Changing a minibinder against a DUF934 domain-containing protein

The target is a DUF934 domain-containing protein from Nevskiaceae.

Target sequence: MRTLIRNGRIETDDYVWLSDDAELPANGKFIVSLTRWQQQRESLAMDALCVGVNVPNTVDISTVIDDLRGQPLIALSFPSFADGRAYSQARLLRDRHQYTGEIRATGNAVVLDQLAMLQCCGFTSFALRDDQNPLHCLDALRPIDLAYQPVDTHASLVSTLRRAAAA

Starting binder: MKFSPEFYPLFEHYKKQLKIYREELKRNPKEGKKLLKRLRRLIIEARNILYHFKKYYPDDEEIKNLYNDFKELLKEV

The two are predicted to dock like this:
Amino acid sequence: MRTLIRNGRIETDDYVWLSDDAELPANGKFIVSLTRWQQQRESLAMDALCVGVNVPNTVDISTVIDDLRGQPLIALSFPSFADGRAYSQARLLRDRHQYTGEIRATGNAVVLDQLAMLQCCGFTSFALRDDQNPLHCLDALRPIDLAYQPVDTHASLVSTLRRAAAA
Amino acid sequence: MKFSPEFYPLFEHYKKQLKIYREELKRNPKEGKKLLKRLRRLIIEARNILYHFKKYYPDDEEIKNLYNDFKELLKEV
């Protein structure tokens, strides 16, 4: 089970990842594949469910934004260090589509050195790779946040990321 | 659509880290070399991400300027 950092804190993940063949629970918070969300949207949109969507990093966000806009969490994938397509997905969500929900980084490249870049691209929660020290990772996020605290345009950016995390 | 300025604060953060790590290199050469090597990899990745962003923001001069800023910073590491 991966350690979660969300909103500057080490947290227990309240979302359960559902495989495509798992039965839909009657209530709770779940992350489902984009494909399952698209196929079963009416069933998954019940009031008792809080549904996040896992979007493959090969997907053009613009083609699926209407499926994603209302969801509280979008999970994006970093399967390897060489595959940075999800950085662009997160920026498009924040800048082009004004998405304010939780954007979660997942995959094998969610490690200490990448956290400042992930945060700057609009990610607000981080499913750390199993070999990562959570306290070191938390500390890595703090310096970039402090660097943004000037009274200029860059301070406004940090406020935007914090508001997205709070939603 | 214009590119958000989020990468300018990251550039400034890495510039500050470079100064700090250069001082650590003088004080503790083994640790300083380790820190500069890590910083170099991060600057390379940021540059490459900005290069990739050009296809989404082809008319955005800020992306071009930031790409060049990271490219020049890399020469100092």
């Amino acid at each position: 089970m991966r350690t979660l950092i969300r909103n500057g804190r080490i947290e227990t993940d309240d979302y359960v990842w559902l495989s495509d063949d798992a039965e839909l629970p009657a209530n709770g918070k779940f992350i489902v594949s984009l494909t399952r969300w698209q196929q079963q949207r009416e069933s998954l949109a019940m009031d008792a469910l809080c549904v996040g969507v896992n979007v493959p990093n090969t997907v053009d966000i613009s083609t699926v934004i209407d499926d994603l806009r209302g969801q509280p969490l979008i999970a994006l994938s970093f399967p390897s260090f060489a595959d940075g397509r999800a950085y662009s997905q997160a920026r498009l969500l924040r800048d082009r589509h004004q998405y304010t929900g939780e954007i979660r980084a997942t995959g094998n490249a969610v490690v200490l050195d990448q956290l400042a870049m992930l945060q700057c691209c609009g990610f607000t929660s981080f499913a750390l790779r199993d070999d990562q020290n959570p306290l070191h990772c938390l500390d890595a996020l703090r310096p970039i946040d402090l660097a943004y605290q000037p009274v200029d345009t860059h301070a406004s950016l940090v406020s935007t990321l914090r508001r997205a995390a709070a939603a | 659509m214009k590119f958000s300025p989020e990468f300018y604060p990251l550039f400034e953060h890495y510039k500050k880290q470079l100064k700090i790590y250069r001082e650590e290199l003088k004080r503790n050469p083994k640790e300083g070399k380790k820190l500069l090597k890590r910083l170099r990899r991060l600057i390379i990745e940021a540059r490459n991400i900005l290069y990739h962003f050009k296809k989404y923001y082809p008319d955005d001069e800020e992306i071009k300027n930031l790409y060049n800023d990271f490219k020049e910073l890399l020469k100092e590491v």

Every structure and binding effect described here is computed rather than measured.

1. The starting design is the first incumbent, the best design so far. Its E6 forms a salt bridge with target R91 and rests against C120 and L157, while its R38 pairs with target D113. Is E6L+R38Y predicted to help or harm binding? Result: Harm it. The variant cannot be placed reliably on the target. Neither new side chain is charged, so losing both salt bridges is a likely cause, though their shares cannot be separated.

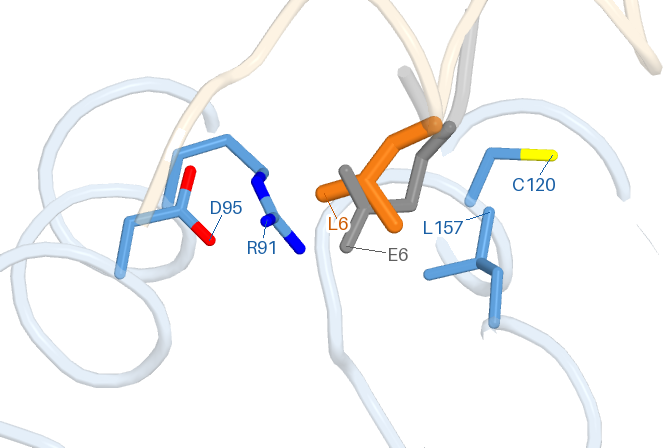
E6L is overlaid on the earlier pose near target R91, D95, C120 and L157, with the old side chain gray, the new one orange and target residues blue. Throughout, dashed lines are the polar contacts of just the one model drawn; the discussion ignores those that don't recur across predictions.

2. Binder L10 lies against target M117 and C120, and binder A46 just grazes M117. Is the L10M+A46S variant expected to keep, gain or lose binding? Result: Likely to lose binding. No dependable binding arrangement emerges. Methionine is more flexible than leucine and serine more polar than alanine, and either might unsettle the greasy contact around M117.

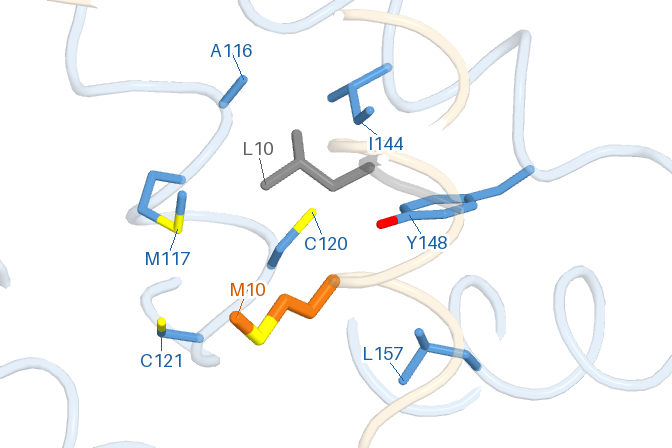
L10M is overlaid on the earlier pose, with target A116, M117, C120 and C121 among the residues shown.

3. Relative to the incumbent, would L10H alone, replacing the binder leucine that meets target M117 and C120, be expected to raise or lower binding? Result: Lower it, most likely. The model again leaves the binder's position uncertain. A polar ring is probably a poor substitute for leucine against two sulfur-containing, largely nonpolar side chains.

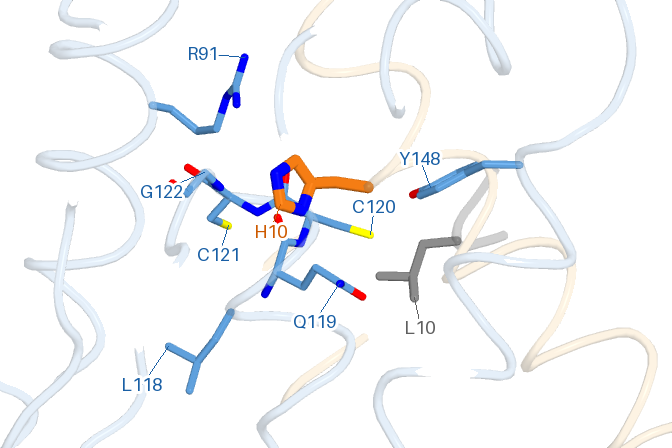
L10H is overlaid on the earlier pose near target residues including Q119, C120 and C121.

4. Binder F7 touches target M117 and C121, and binder F53 sits against S88 and R91. Does F7Y+F53V help or harm predicted binding? Result: It harms it, and no trustworthy complex is found. Tyrosine brings a hydroxyl to a nonpolar contact, while valine offers far less surface than phenylalanine. Either could be responsible.

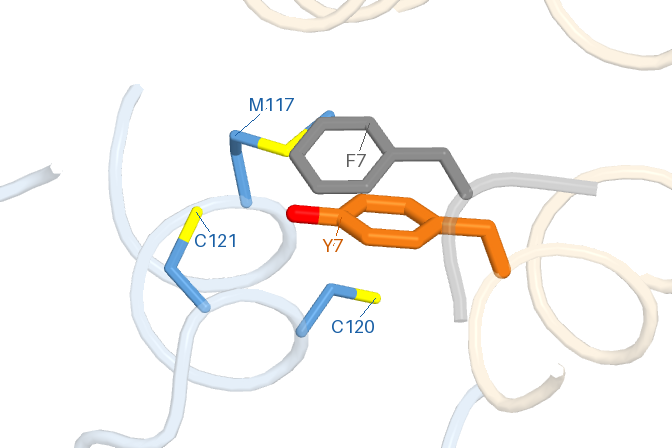
F7Y is shown with target M117, C120 and C121.

5. Binder H13, in the first helix, leans on target P143 and I144. Should the H13R variant keep, gain or lose binding? Result: It is predicted to gain binding, and becomes the incumbent. The binder shifts, and R13 only brushes target A116, A140 and I144. These light contacts do not explain the gain, although a flexible side chain may let the helix settle differently.

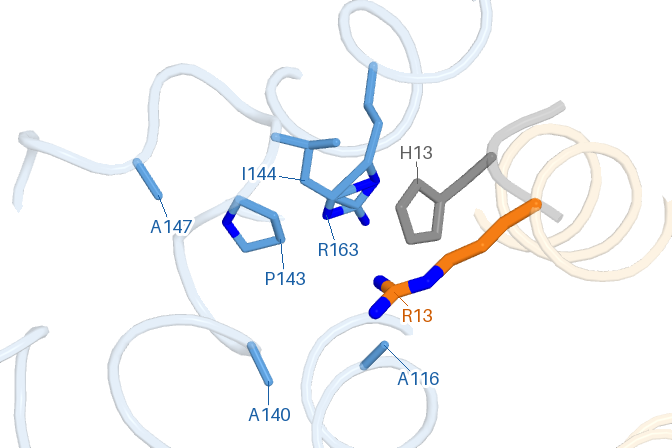
H13R is shown with target residues including A116, A140, P143 and I144.

6. Binder F3 rests on target R91 and binder L42 on D113. Binder E45 hydrogen-bonds to Q114 and touches M117, while binder D60 has no lasting contact. Would F3W+L42I+E45R+D60S be expected to raise or lower binding? Result: Raise it greatly, most likely, and all four changes pass into the new incumbent. W3 and I42 keep the same partners, S60 stays free, and R45 retains the Q114 bond while reaching target F81. In the shifted pose, binder M1 gains target R91, F7 gains M117 but leaves C121, and L10 gains A116. Tryptophan offers R91 a broader ring, and arginine may suit the neighborhood of acidic D113 better than glutamate, but no single change can be credited.

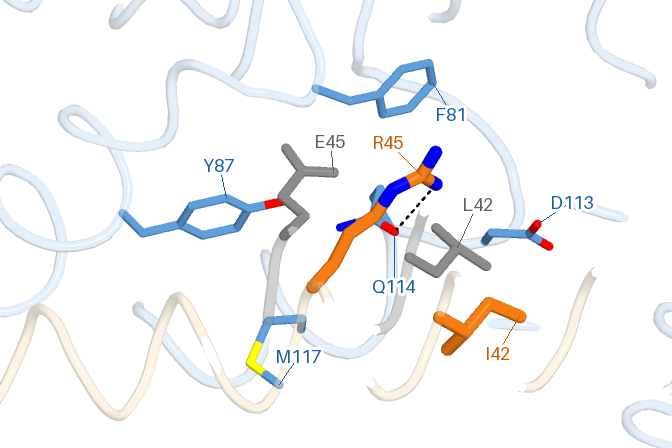
E45R and L42I are shown with target F81, Y87, D113, Q114 and M117.

7. Binder F7 now lies against target M117 and C120. Is F7W predicted to help or harm binding? Result: Harm it, by a wide margin. W7 meets C120 and C121 but leaves M117. As the binder moves, its R45 and A46 settle against M117, and R45 loses F81. The larger ring probably cannot fit without displacing neighboring contacts.

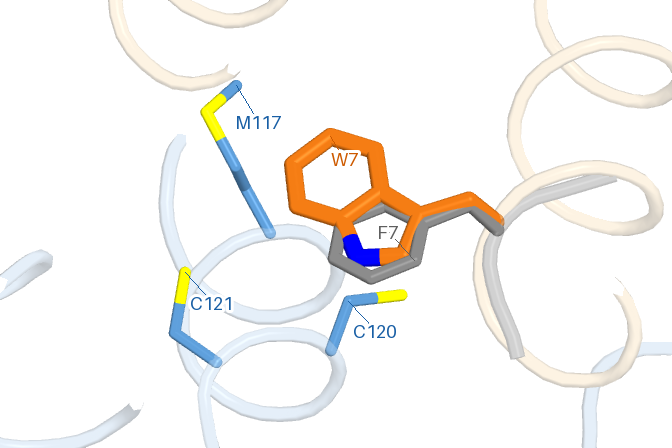
F7W is shown with target M117, C120 and C121, with the old binder overlaid on the new pose.

8. Binder M1 contacts target R91 and D95, W3 contacts R91, and I42 contacts D113. Binder R13 skims A116, A140, I144 and T160. Is the M1G+W3Q+R13T+I42S variant expected to keep, gain or lose binding? Result: Likely to lose a great deal of binding. Its placement on the target is unresolved. All four side chains shrink, so lost contact surface is a plausible cause, but the four need not matter equally.

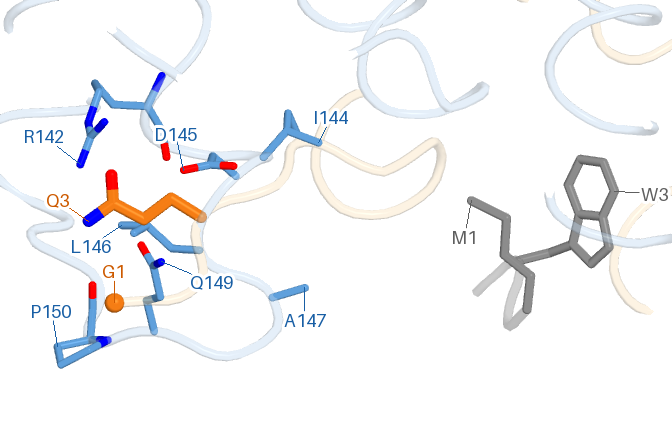
M1G and W3Q are overlaid on the earlier pose near target residues including R142, I144, D145 and L146.

9. Binder Y56 lies against target S88 and L92 and has a backbone hydrogen bond with R96. Binder R13 lightly touches A116, A140, I144 and T160, A46 grazes M117, and K34 has no regular partner. Would R13L+K34R+A46S+Y56F raise or lower predicted binding? Result: Lower it sharply, most likely. F56 keeps only S88, L13 and R34 make no lasting contact, and S46 still grazes M117. The binder shifts, its L10 leaving target A116 and its Y57 no longer resting on D95. Removing the tyrosine hydroxyl may loosen this end of the interface, though the other changes could contribute.

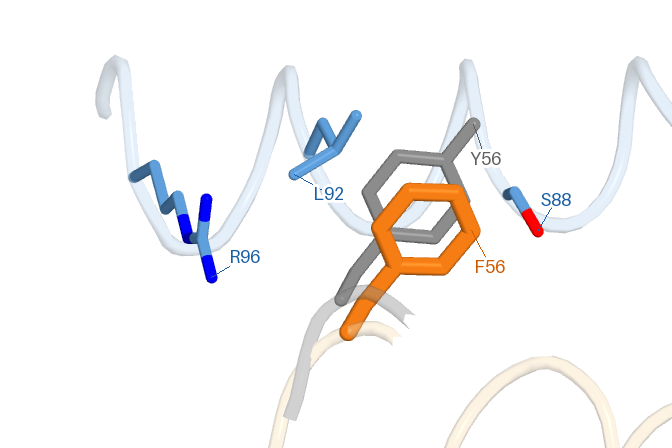
Y56F is shown with target S88, L92 and R96.

10. Binder Q17 makes only glancing contact with target A164. Does Q17R help or harm binding in the model? Result: It harms it severely. R17 finds no stable partner, and binder M1 slips off target R91 as the pose changes. Added positive charge near the target's arginine-rich tail might be unfavorable, but the contacts do not account for so large a loss.

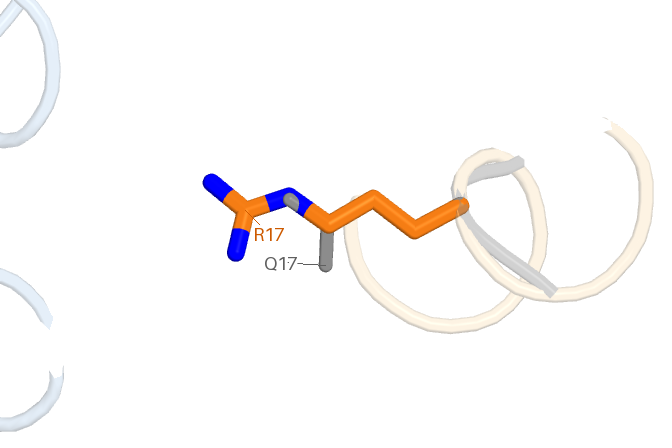
Q17R is shown with the old binder overlaid on the new pose and no target residue near enough to draw.

11. Binder Q17 still grazes target A164 in the incumbent, and binder N28, in a loop, has no consistent contact. Is Q17R+N28D expected to keep, gain or lose binding? Result: Likely to lose binding heavily. In an altered pose, R17 brushes target L157 and D28 brushes R162. The added acid does not rescue Q17R, which is the likely culprit given its effect alone.

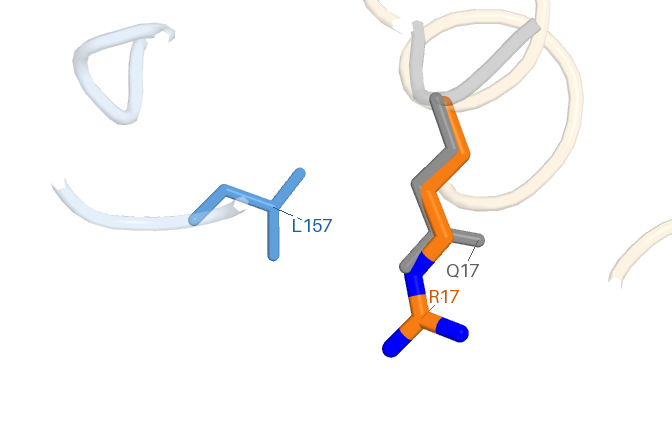
Q17R is shown beside target L157, with the old binder overlaid on the new pose.

12. Would F7L, replacing the binder ring that covers target M117 and C120, be expected to raise or lower binding? Result: Lower it substantially, most likely. L7 keeps M117 but misses C120. The binder moves, its M1 losing target R91 and its Y57 no longer lying against D95. With both leucine and tryptophan faring badly, this site seems to need phenylalanine's size and shape as well as its nonpolar character.

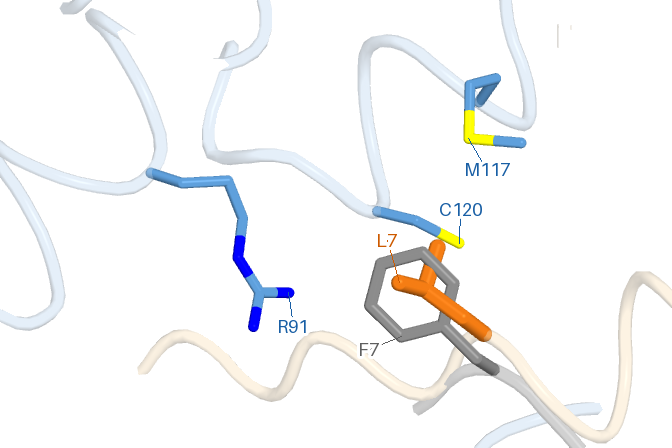
F7L is shown with target R91, M117 and C120.

13. Binder Y56 meets target S88 and L92 and makes the backbone hydrogen bond with R96. Is Y56W predicted to help or harm binding? Result: Harm it considerably. W56 merely skims S88, with the L92 contact and the hydrogen bond gone. Binder R13 settles against target I144 in the shifted pose, without making up the loss. As with phenylalanine, another aromatic ring seems unable to reproduce tyrosine's fit.

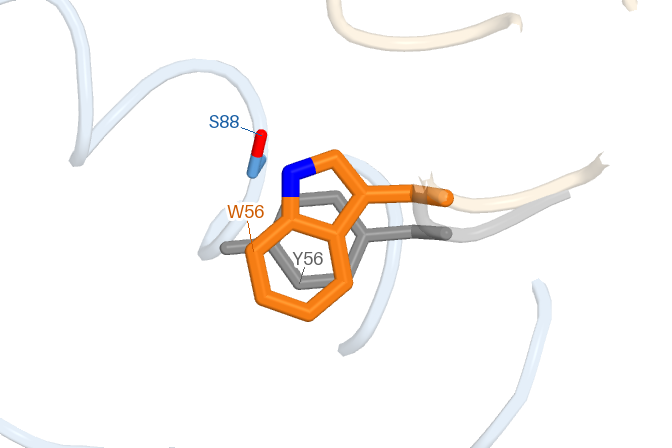
Y56W is shown beside target S88, with the old binder overlaid on the new pose.

14. Binder W3 rests on target R91, and binder R38 lies against D113 in a salt bridge. Binder Y57 touches L92 and D95, hydrogen-bonding to the latter, while L35 has no lasting target contact. Should W3E+L35F+R38W+Y57N keep, gain or lose binding? Result: It is predicted to lose much of its binding, with no reliable placement. Two contacting rings and a charge pair disappear together, which probably strips support from both ends of the interface.

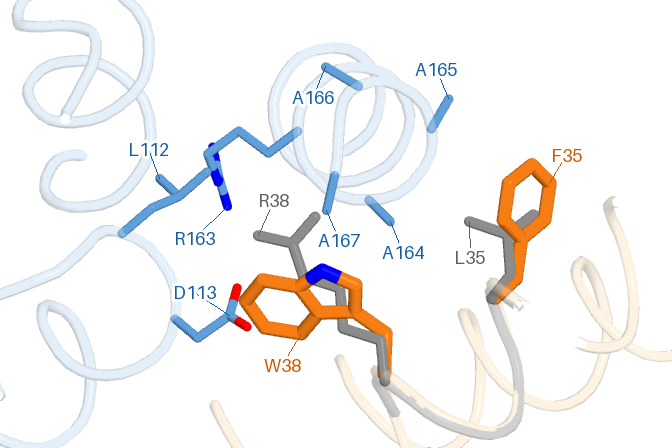
R38W and L35F are overlaid on the earlier pose near target residues including L112, D113 and R163.

15. Binder M1 touches target R91 and D95, whereas binder R27, in the first helix, has no regular contact with the target. Relative to the incumbent, would M1S+R27I be expected to raise or lower binding? Result: Raise it, most likely, and this variant becomes the incumbent. The pose shifts, and neither S1 nor I27 holds a target contact, so the contacts leave the gain unexplained. The methionine appears dispensable, but either change could supply the benefit.

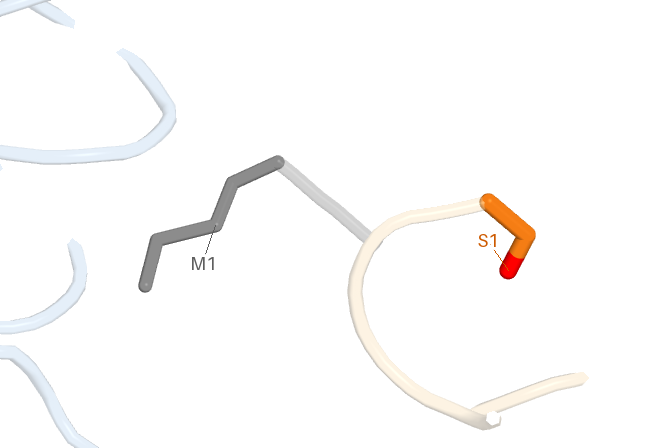
M1S is shown with the old binder overlaid on the new pose and no target residue near enough to draw.

16. Binder L10 covers target A116, M117 and C120, and A46 grazes M117. Binder F53 spans Y87, S88, R91 and C121, while Y56 meets S88 and L92 and bonds with R96. Does L10V+A46R+F53N+Y56W help or harm predicted binding? Result: It harms it badly, leaving no credible arrangement of the pair. Y56W already caused a large predicted loss alone. Shrinking residues 10 and 53 and putting a bulky charge beside target M117 may compound it.

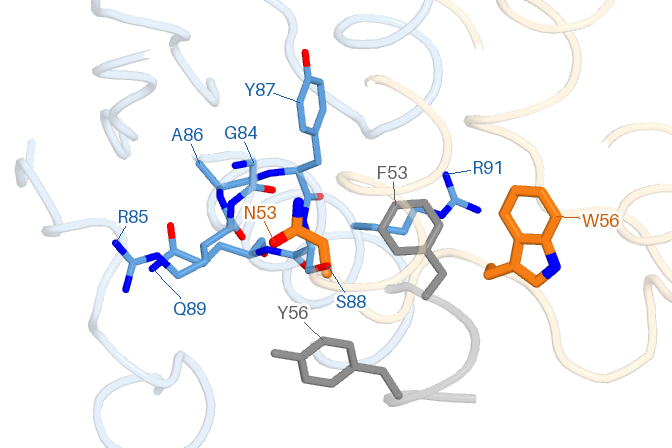
F53N and Y56W are overlaid on the earlier pose near target residues including Y87, S88 and R91.

17. Binder L10 sits against target A116, M117 and C120, and binder Y57 lies on L92 and D95 with a hydrogen bond to D95. Is the L10V+Y57Q variant expected to keep, gain or lose binding? Result: Likely to lose binding by a large margin. V10 reaches only C120, Q57 holds nothing, and binder Y56 loses both L92 and its bond with R96. The shifted binder gains a salt bridge from its R41 to target D113, and its R45 and A46 rest against Q114 and M117, respectively. These gains apparently cannot replace the reach of leucine and tyrosine.

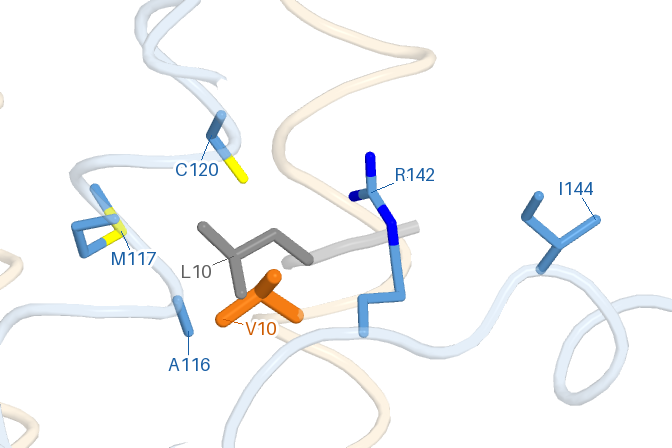
L10V is shown with target A116, M117, C120, R142 and I144.

The best design overall is variant 15, which carries M1S+F3W+H13R+R27I+L42I+E45R+D60S. It is predicted to bind far better than the start, and its interface is modelled with confidence.

Final binder: SKWSPEFYPLFERYKKQLKIYREELKINPKEGKKLLKRLRRIIIRARNILYHFKKYYPDSEEIKNLYNDFKELLKEV

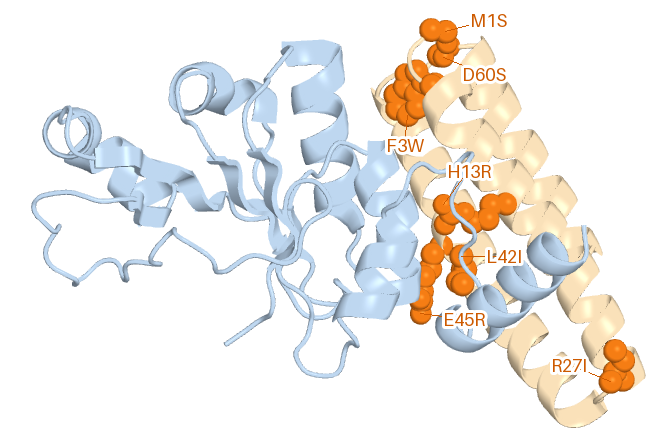
The final complex is shown with the target pale blue, the binder pale orange and side chains that differ from the start as orange spheres.

What does this target want from a binder? The predictions favor closely fitted nonpolar side chains around target A116, M117, C120, C121 and Y87, supplied by binder F7, L10, I49 and F53. The evidence is clearest for phenylalanine at 7 and leucine at 10. F53 is replaced only alongside other changes, and I49 is never varied.

On one flank, the predictions favor binder arginines, with R38 pairing with target D113, which I42 also touches, and R45 meeting F81 and Q114. On the other they favor aromatic residues, with binder W3 against target R91, Y56 at S88, L92 and R96, and Y57 at L92 and D95. At the edge, binder R13 is preferred to histidine despite its light contacts.

The predictions argue against resizing binder F7, putting histidine at 10, tryptophan at 56 or arginine at 17. Combinations that remove R38, F53 or Y57 also fare poorly, although none isolates those positions.